The target is a bacterial CobQ/CobB/MinD/ParA nucleotide binding domain-containing protein.

Target sequence: MTITVAVAGKGGTGKTTLTALLIQQAIDEKWGSILAIDADPSSNLNQTLGLPLDGTVGDIREDALDQVKAGSFPPGTSKQDYLDYQVNQCLVEADGVDLLAMGRPEGPGCYCAANNMLRIIVDRIAGGYDYVFIDNEAGMEHLSRRTTRDVDLLLLVTDLSVRGLTAAKRMKELVHELDTKVRHMALVLNMAPDPLPAELQKAVEETGVPLVGVLPRDPLVAEYDAVGRPLVQLPRDSAIRKAVANIVAALADLLQVRAAVGRGDR

Starting minibinder sequence: MEGDFRRFRYRFKRIMKLVLKLVKRGGLSKEEVSKLLKRYKERMKKFRNSKYYPEILKLLERKEFKEVLEYVGMNVEEFKKEIEQ

Backbone model:
Amino acid sequence: MTITVAVAGKGGTGKTTLTALLIQQAIDEKWGSILAIDADPSSNLNQTLGLPLDGTVGDIREDALDQVKAGSFPPGTSKQDYLDYQVNQCLVEADGVDLLAMGRPEGPGCYCAANNMLRIIVDRIAGGYDYVFIDNEAGMEHLSRRTTRDVDLLLLVTDLSVRGLTAAKRMKELVHELDTKVRHMALVLNMAPDPLPAELQKAVEETGVPLVGVLPRDPLVAEYDAVGRPLVQLPRDSAIRKAVANIVAALADLLQVRAAVGRGDR
Amino acid sequence: MEGDFRRFRYRFKRIMKLVLKLVKRGGLSKEEVSKLLKRYKERMKKFRNSKYYPEILKLLERKEFKEVLEYVGMNVEEFKKEIEQ
């Protein structure tokens, strides 16, 4: 059975950085097969992972619609088969991780049939992996539109501010309204003191989301980002890589990660 | 590497069947199929010095793949030679 980890947070909270480094740590620890889904069109998870990108699911949807409008869609061809072929061409296959970029969400108007076909295709692809990491937009209401699969862990990333903690609490409240079930929620604080002062610990506890780690400020992150260098290339002994390793250890316990033996049956 | 190869093998078999289905109905041009084959060639090169290469050779002999190659005017020996270089 595939274990699905969705990572969510506002832009600038370190969400994509955390997602990429979690994936790299899971690769390093040989968790099993991994699919990365880039579900935030404002981020470039491929660049952070150091992977090429040649197309997105959104591009495929729009190209197919353009062909229908122009009357150039191949007659007699199953739209499901064509979309299936095209989505598989967007899949980036790499050492230790594969990547699928979702791209822009649906445009104006309703694309219900195409979106349903694409969701089925993406879910089938995802089902072939031991682990799926989804880099999400901040809006939690969008989670169910990206997959019909239950989420084993929703990992919220925020800074240590009243606004950030309020957003985390609101996201916990929104999860109850989703069609998709979320088994566990956890919180990661970006650029926060470790250990937290007592008044801040209380504020974190009041979100109702268990804290599993704190990411330090690491100047190398900004340096690598400024020149477009993949963050997975950060030294393993850097402050942020060490913090991510600790978070991964906590997640492994929570998710009951094991060597790839019978995991899918749980 | 083992999990990577197993997923590649499954996907290759499935996609070749899908390509033939689409080609039969005019859904893919020779240019599109040629680009697909170039991508698979590069992927197969990653396994050429591995214990999985005998299974790669079996994939090249599948009927579906031979038909895809014939559509673009290639044969298995030409494709195999390019993987081994």
């Amino acid at each position: 059975m595939t274990i699905t980890v969705a990572v969510a947070g506002k832009g600038g909270t370190g969400k994509t950085t955390l997602t990429a480094l979690l994936i790299q740590q899971a690769i390093d620890e040989k968790w099993g097969s991994i699919l990365a889904i880039d579900a935030d069109p404002s981020s470039n998870l491929n660049q952070t992972l150091g992977l090429p990108l040649d197309g997105t699911v959104g591009d495929i949807r729009e190209d197919a619609l353009d062909q229908v409008k122009a009357g150039s869609f191949p007659p007699g061809t199953s739209k499901q088969d064509y979309l299936d072929y095209q989505v598989n061409q967007c899949l980036v296959e790499a050492d230790g991780v594969d990547l699928l970029a979702m791209g822009r969400p649906e445009g104006p108007g309703c694309y219900c049939a195409a979106n349903n076909m694409l969701r089925i295709i993406v879910d089938r692809i995802a089902g072939g992996y031991d682990y799926v990491f989804i880099d999400n937009e901040a809006g939690m209401e969008h989670l169910s539109r990206r997959t019909t699969r239950d989420v084993d862990l929703l990992l919220l990333v925020t800074d240590l501010s009243v606004r950030g903690l309020t957003a985390a609490k609101r996201m916990k409240e929104l999860v109850h309204e989703l069609d998709t079930k979320v088994r566990h929620m956890a919180l990661v604080l970006n650029m926060a003191p470790d250990p937290l002062p007592a008044e801040l610990q209380k504020a974190v506890e009041e979100t109702g989301v268990p804290l599993v780690g704190v990411l330090p400020r690491d100047p190398l992150v900004a340096e690598y980002d400024a020149v477009g260098r993949p963050l997975v290339q950060l030294p393993r002994d850097s402050a942020i890589r060490k913090a991510v390793a600790n978070i991964v250890a906590a997640l492994a316990d929570l998710l009951q990660v094991r060597a790839a033996v019978g995991r899918g049956d749980r | 590497m083992e999990g990577d190869f197993r997923r590649f093998r499954y996907r290759f078999k499935r996609i070749m069947k899908l390509v033939l289905k689409l080609v039969k109905r005019g859904g893919l041009s020779k240019e599109e199929v040629s680009k697909l084959l170039k991508r698979y060639k590069e992927r197969m090169k990653k396994f050429r010095n591995s214990k999985y290469y005998p299974e790669i050779l079996k994939l090249l002999e599948r009927k579906e793949f031979k038909e895809v190659l014939e559509y673009v005017g290639m044969n298995v020996e030409e494709f195999k030679k390019e993987i081994e270089q």

Every structure here, and every gain, loss or tie in binding, is computed rather than measured.

We begin with E32Q and K58E. The binder's E32, in helix 2, only grazes the target's Y85 and Q86, while K58, in helix 3, has no lasting contact. What happens to predicted binding in this variant? It goes up. Q32 hydrogen-bonds to the target's Y82, and E58 stays out of contact. A neutral amide may suit this acidic region better than a carboxylate, though the changes are not tested separately. Both enter the baseline, the best design so far.

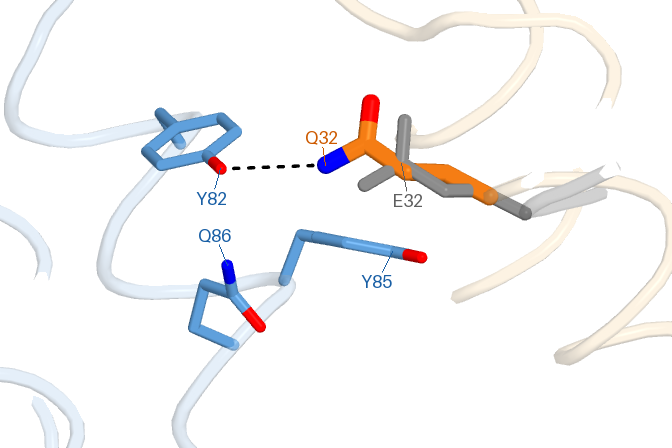
E32Q beside the target's Y82, Y85 and Q86, with the old side chain gray, the new one orange and target residues blue. Dashes in these pictures mark polar contacts in a single prediction; the text goes by what most predictions agree on, which may be fewer bonds.

In helix 2, L36 rests against the target's Y85 and Q89, and R43 against E93, with which it forms a salt bridge. What happens if we go with L36V and R43Q? Predicted binding is roughly unchanged, so the baseline stays. V36 keeps Y85, Q43 hydrogen-bonds to E93, and the binder's R39 takes over the salt bridge. That may offset losses elsewhere, including the bridge from the binder's K46 to the target's D95.

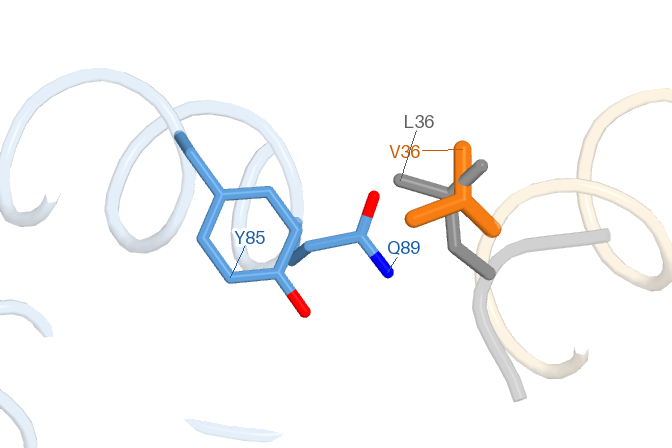
L36V with the target's Y85 and Q89.

L18, in helix 1, nestles against the target's D81, D84 and Y85, and Q32 bonds to Y82. Were the binder to carry L18F and Q32S, how would it fare? Likely far worse than the baseline. No reliable bound arrangement emerges, so we can only infer that a rigid ring fits the leucine's space poorly, that serine falls short of Y82, or both.

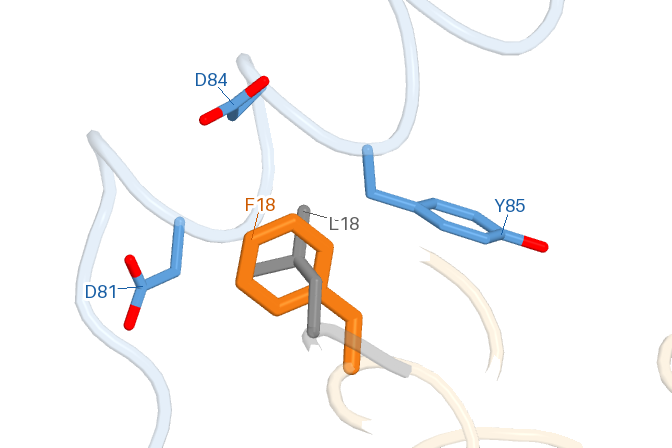
L18F with the target's D81, D84 and Y85.

The next step pairs D4H with L18M. D4, early in helix 1, hydrogen-bonds to the backbone of the target's G96 but sits near the like-charged D95; L18 has its usual neighbors. What happens to binding? It likely drops sharply. H4 lies against the target's A94 and D95, M18 keeps only Y85, and the binder's R11 trades D98 and Y129 for N88. Helix 1 seems to sit differently, perhaps costing more than relieving the repulsion gains.

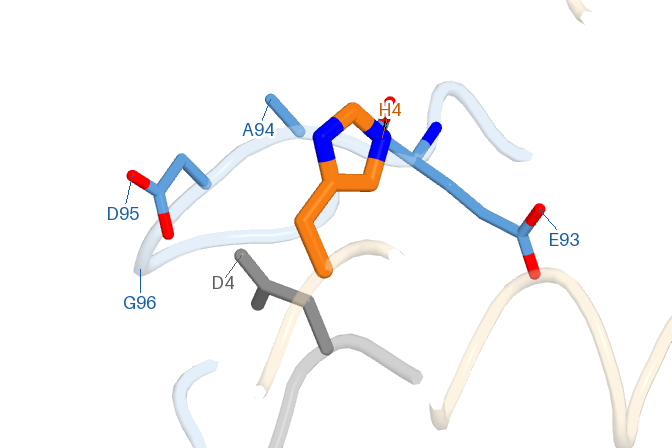
D4H with the target's E93, A94, D95 and G96.

The binder's M1 makes no consistent contact, and G27, in the loop after helix 1, just brushes the target's P74 and Y82. What if we go with M1L and G27E? Predicted binding hardly moves, and neither is kept. L1 remains free. E27 hydrogen-bonds to the target's S78, and the binder's R25 picks up S78 and D81. Such polar contacts at the rim may do little more than replace bonds to water.

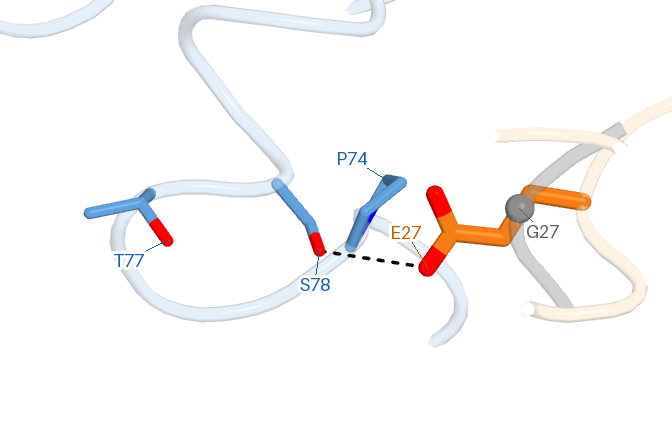
G27E with the target's P74, T77 and S78.

Now consider F8Y and L18P, both in helix 1. F8 skims the target's E93, while L18 covers D81, D84 and Y85. How would this binder compare with the baseline? It is predicted to be much worse. Y8 finds no stable partner, and P18 touches only D81. The binder's V19 and L36 lose Y85, and K21 loses its salt bridge to D81. Proline lacks a backbone NH and plausibly distorts the helix.

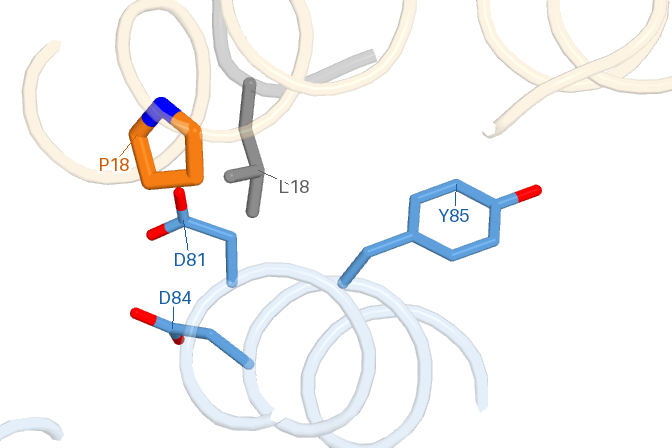
L18P with the target's D81, D84 and Y85.

The binder's R11, in helix 1, lies along the target's L91 and E93, forms salt bridges with E93 and D98, and hydrogen-bonds to Y129. L36 leans on Y85 and Q89. What happens to binding with R11K and L36K? It likely falls a long way. K11 preserves the polar links but loses the packing, while K36 bonds to Q89 and leaves Y85. Charge alone may not replace arginine's broad, flat end, and lysine may be a poor cover for the tyrosine ring.

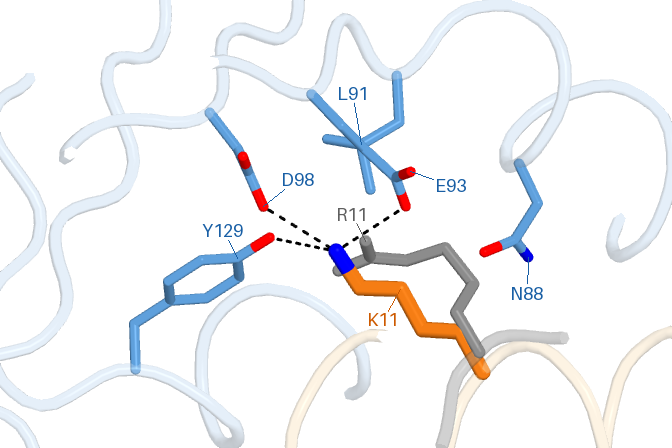
R11K with the target's N88, L91, E93, D98 and Y129.

R14, in helix 1, forms a salt bridge with the target's D84 but lies near its positive R124. G27 scarcely reaches P74 and Y82. What if we choose R14L and G27N? Predicted binding gets weaker. N27 settles against P74, but L14 has no lasting contact, and the binder's R11 lets go of D98 and Y129. Leucine removes the repulsion yet offers D84 nothing, which may contribute to the loss.

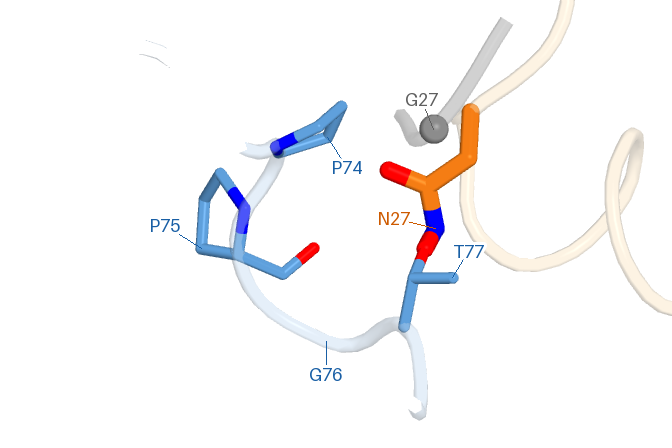
G27N with the target's P74, P75, G76 and T77.

L22, late in helix 1, fits against the target's D81, Y82 and Y85, and R43 pairs with E93. Were the binder to carry L22A and R43S, how would it do? Likely far worse than the baseline. The complex cannot be placed with confidence. Both side chains shrink, presumably leaving a gap by the tyrosines and taking a partner from E93.

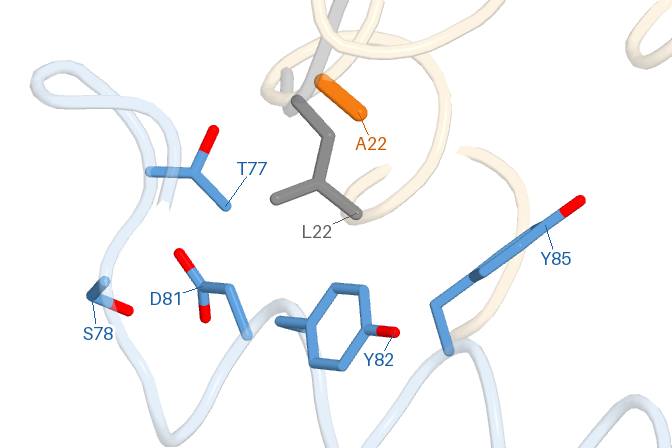
L22A with the target's T77, S78, D81, Y82 and Y85.

This step brings L28I and R43K. From the binder's loop, L28 contacts the target's Y82 and Y85, while R43 again holds E93. What happens to predicted binding? It goes down steeply. K43 keeps both the packing and the salt bridge, but I28 reaches only Y85. The binder's L22 also loses Y82, and L36 loses Q89. Branching nearer the backbone may disturb the cluster around the tyrosines.

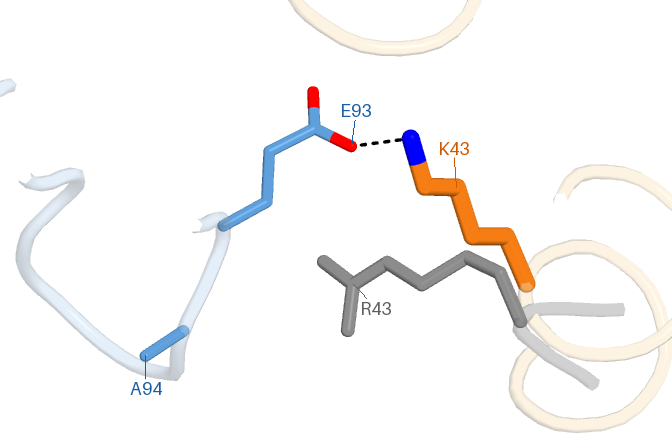
R43K with the target's E93 and A94.

Take D4S with L28K. D4 bonds to the target's G96 backbone beside D95, and L28 lies across Y82 and Y85. What does this do to binding? It is expected to become much weaker. With no dependable model of the complex, the cause is uncertain. A charged lysine could be unwelcome against the rings, though serine may also give up something useful near G96.

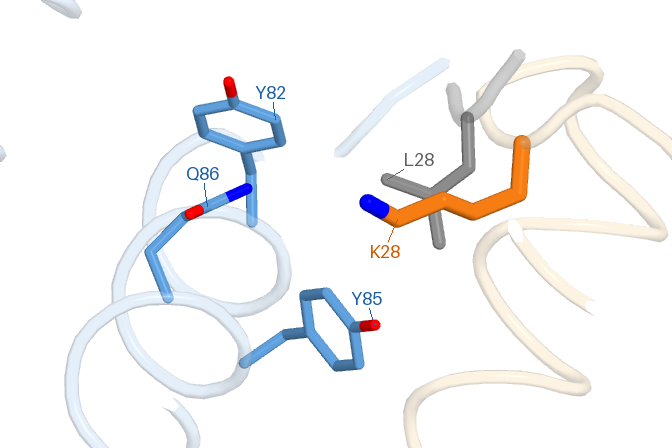
L28K with the target's Y82, Y85 and Q86.

R25, at the end of helix 1, only flanks the target's loop from P74 to T77, and R43 is paired with E93. How would a binder with R25E and R43K fare? Likely on par with the baseline, which stays. E25 rests on T77, and K43 touches E93 without a salt bridge. Since R43K is tolerated here, suspicion for the earlier loss shifts toward L28I, although neither is tested alone.

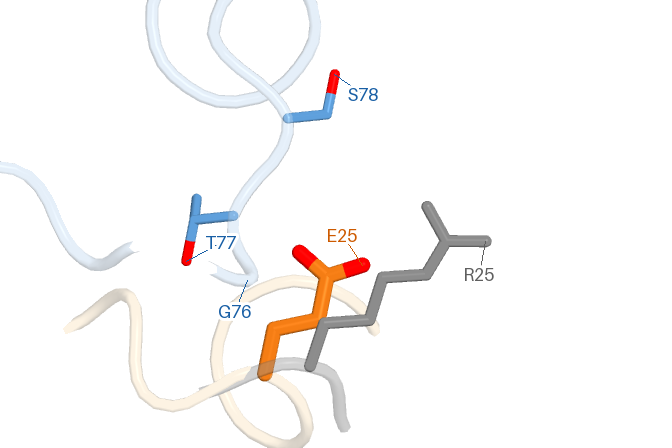
R25E with the target's G76, T77 and S78.

Next come L18Y and R25Y. L18 sits among the target's D81, D84 and Y85, while R25 is at the fringe of the P74 to T77 loop. What happens to binding? It likely drops a great deal. No trustworthy arrangement is found. Every replacement of L18 so far accompanies a large loss, suggesting a space that fits leucine closely, though each comes with a second change.

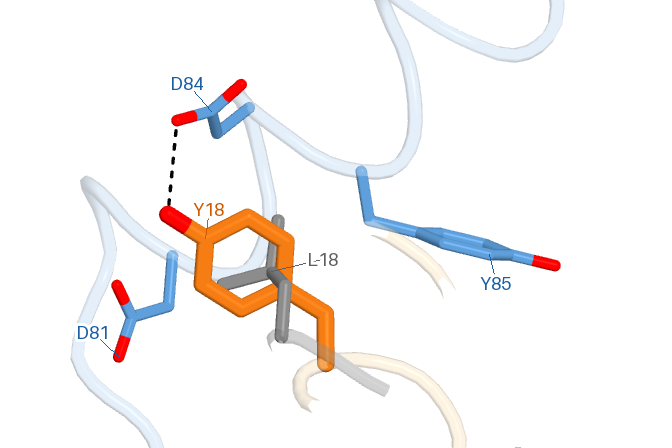
L18Y with the target's D81, D84 and Y85.

R7, in helix 1, lies against the target's S33 and Y129 and forms a salt bridge with D98. L36 contacts Y85 and Q89. What if we go with R7F and L36Q? Predicted binding gets far weaker. F7 meets the target's G128 and Y129 but cannot pair with D98, and the binder's R11 loses its bond to Y129. Q36 keeps only Y85. The lost charge pair is a plausible cause, as is a more polar neighbor for Y85.

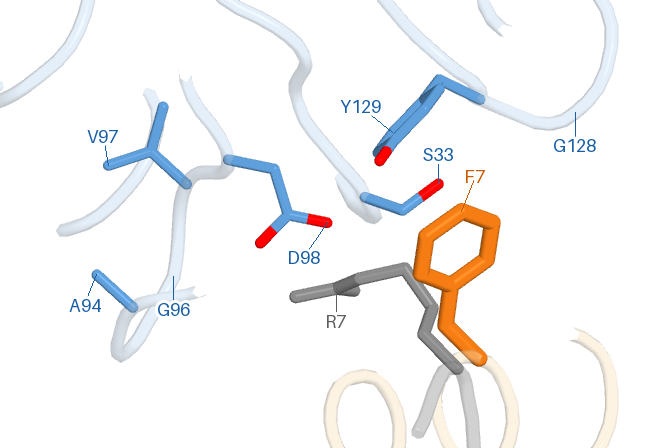
R7F with the target's S33, A94, G96, V97, D98, G128 and Y129.

R14 is attracted to the target's D84 and faces the like charge of R124, while L36 touches Y85 and Q89. Were the binder to carry R14Y and L36V, how would it compare? Likely better than the baseline, and both changes are carried forward. Y14 rests on D84 and hydrogen-bonds to it and to R124; V36 keeps Y85. A hydroxyl can both donate and accept, so it may serve opposite charges as neither arginine nor leucine can. The earlier tie involving L36V points toward Y14, without isolating it.

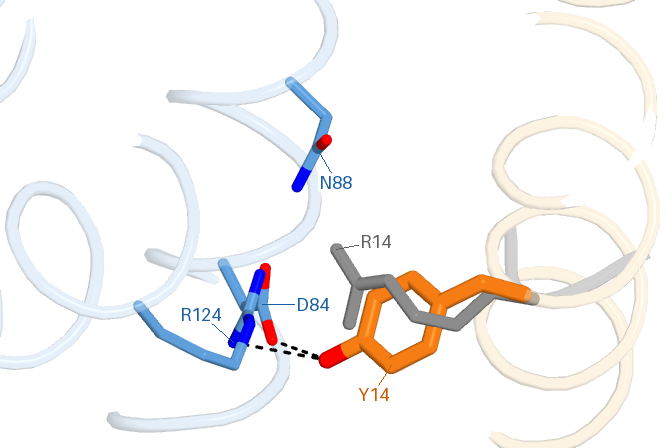
R14Y with the target's D84, N88 and R124.

On this baseline, try L22Q and R39H. L22 contacts the target's D81, Y82 and Y85. R39, in helix 2, lies on Q89 and hydrogen-bonds to the backbone of N88, Q89 and L91. What happens to predicted binding? It falls sharply. Q22 retains only Y85, H39 bonds to E93 instead, and the binder's R11 loses D98 and Y129. Glutamine is probably too polar for the tyrosine patch, and histidine too short to replace arginine's backbone bonds.

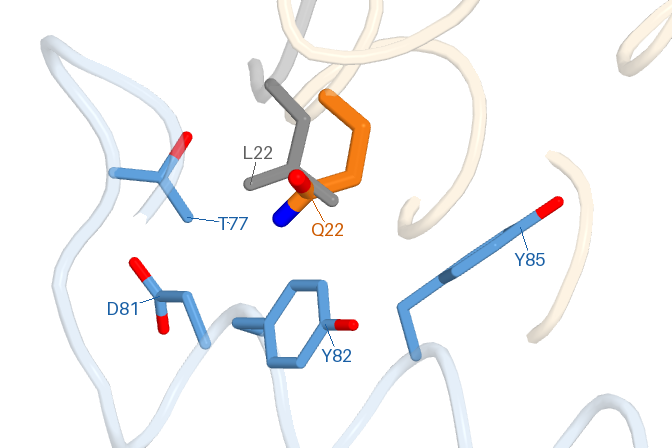
L22Q with the target's T77, D81, Y82 and Y85.

The best design overall carries R14Y, E32Q, L36V and K58E. It is predicted to bind far better than the start, with a confidently modelled interface.

Final sequence: MEGDFRRFRYRFKYIMKLVLKLVKRGGLSKEQVSKVLKRYKERMKKFRNSKYYPEILELLERKEFKEVLEYVGMNVEEFKKEIEQ

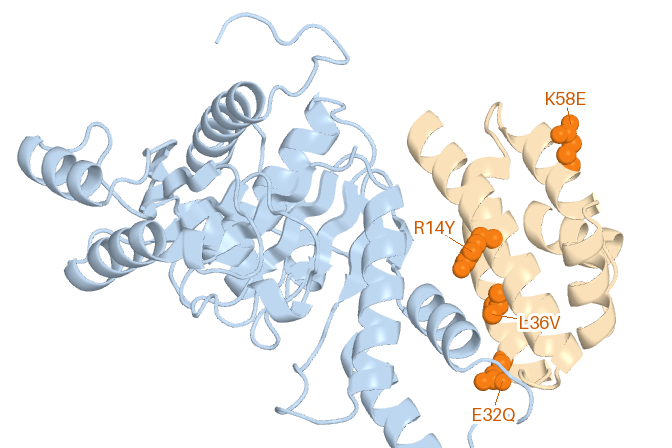
The final complex, with the target pale blue, the binder pale orange and side chains that differ from the start as orange spheres.

So what does this target want? Around its Y82 and Y85, the predictions favor closely fitting aliphatic side chains: leucine at binder positions 18, 22 and 28, and valine or leucine at 36. Around its E93, D98 and Y129, they favor arginine at 7 and 11, with another at 39 reaching the backbone near Q89. Neutral hydrogen bonders suit two sites, tyrosine at 14 between the target's D84 and R124, and glutamine at 32 beside Y82. The binder's K21 and R43 add salt bridges to D81 and E93, though position 43 can accept lysine or glutamine, and positions 1, 25 and 27 also appear tolerant.

Because the changes come in pairs, these preferences are inferences. The predictions argue against reshaping the three leucines, putting charge against the target's tyrosine pair, placing proline within helix 1, or giving up the arginines at 7, 11 and 39.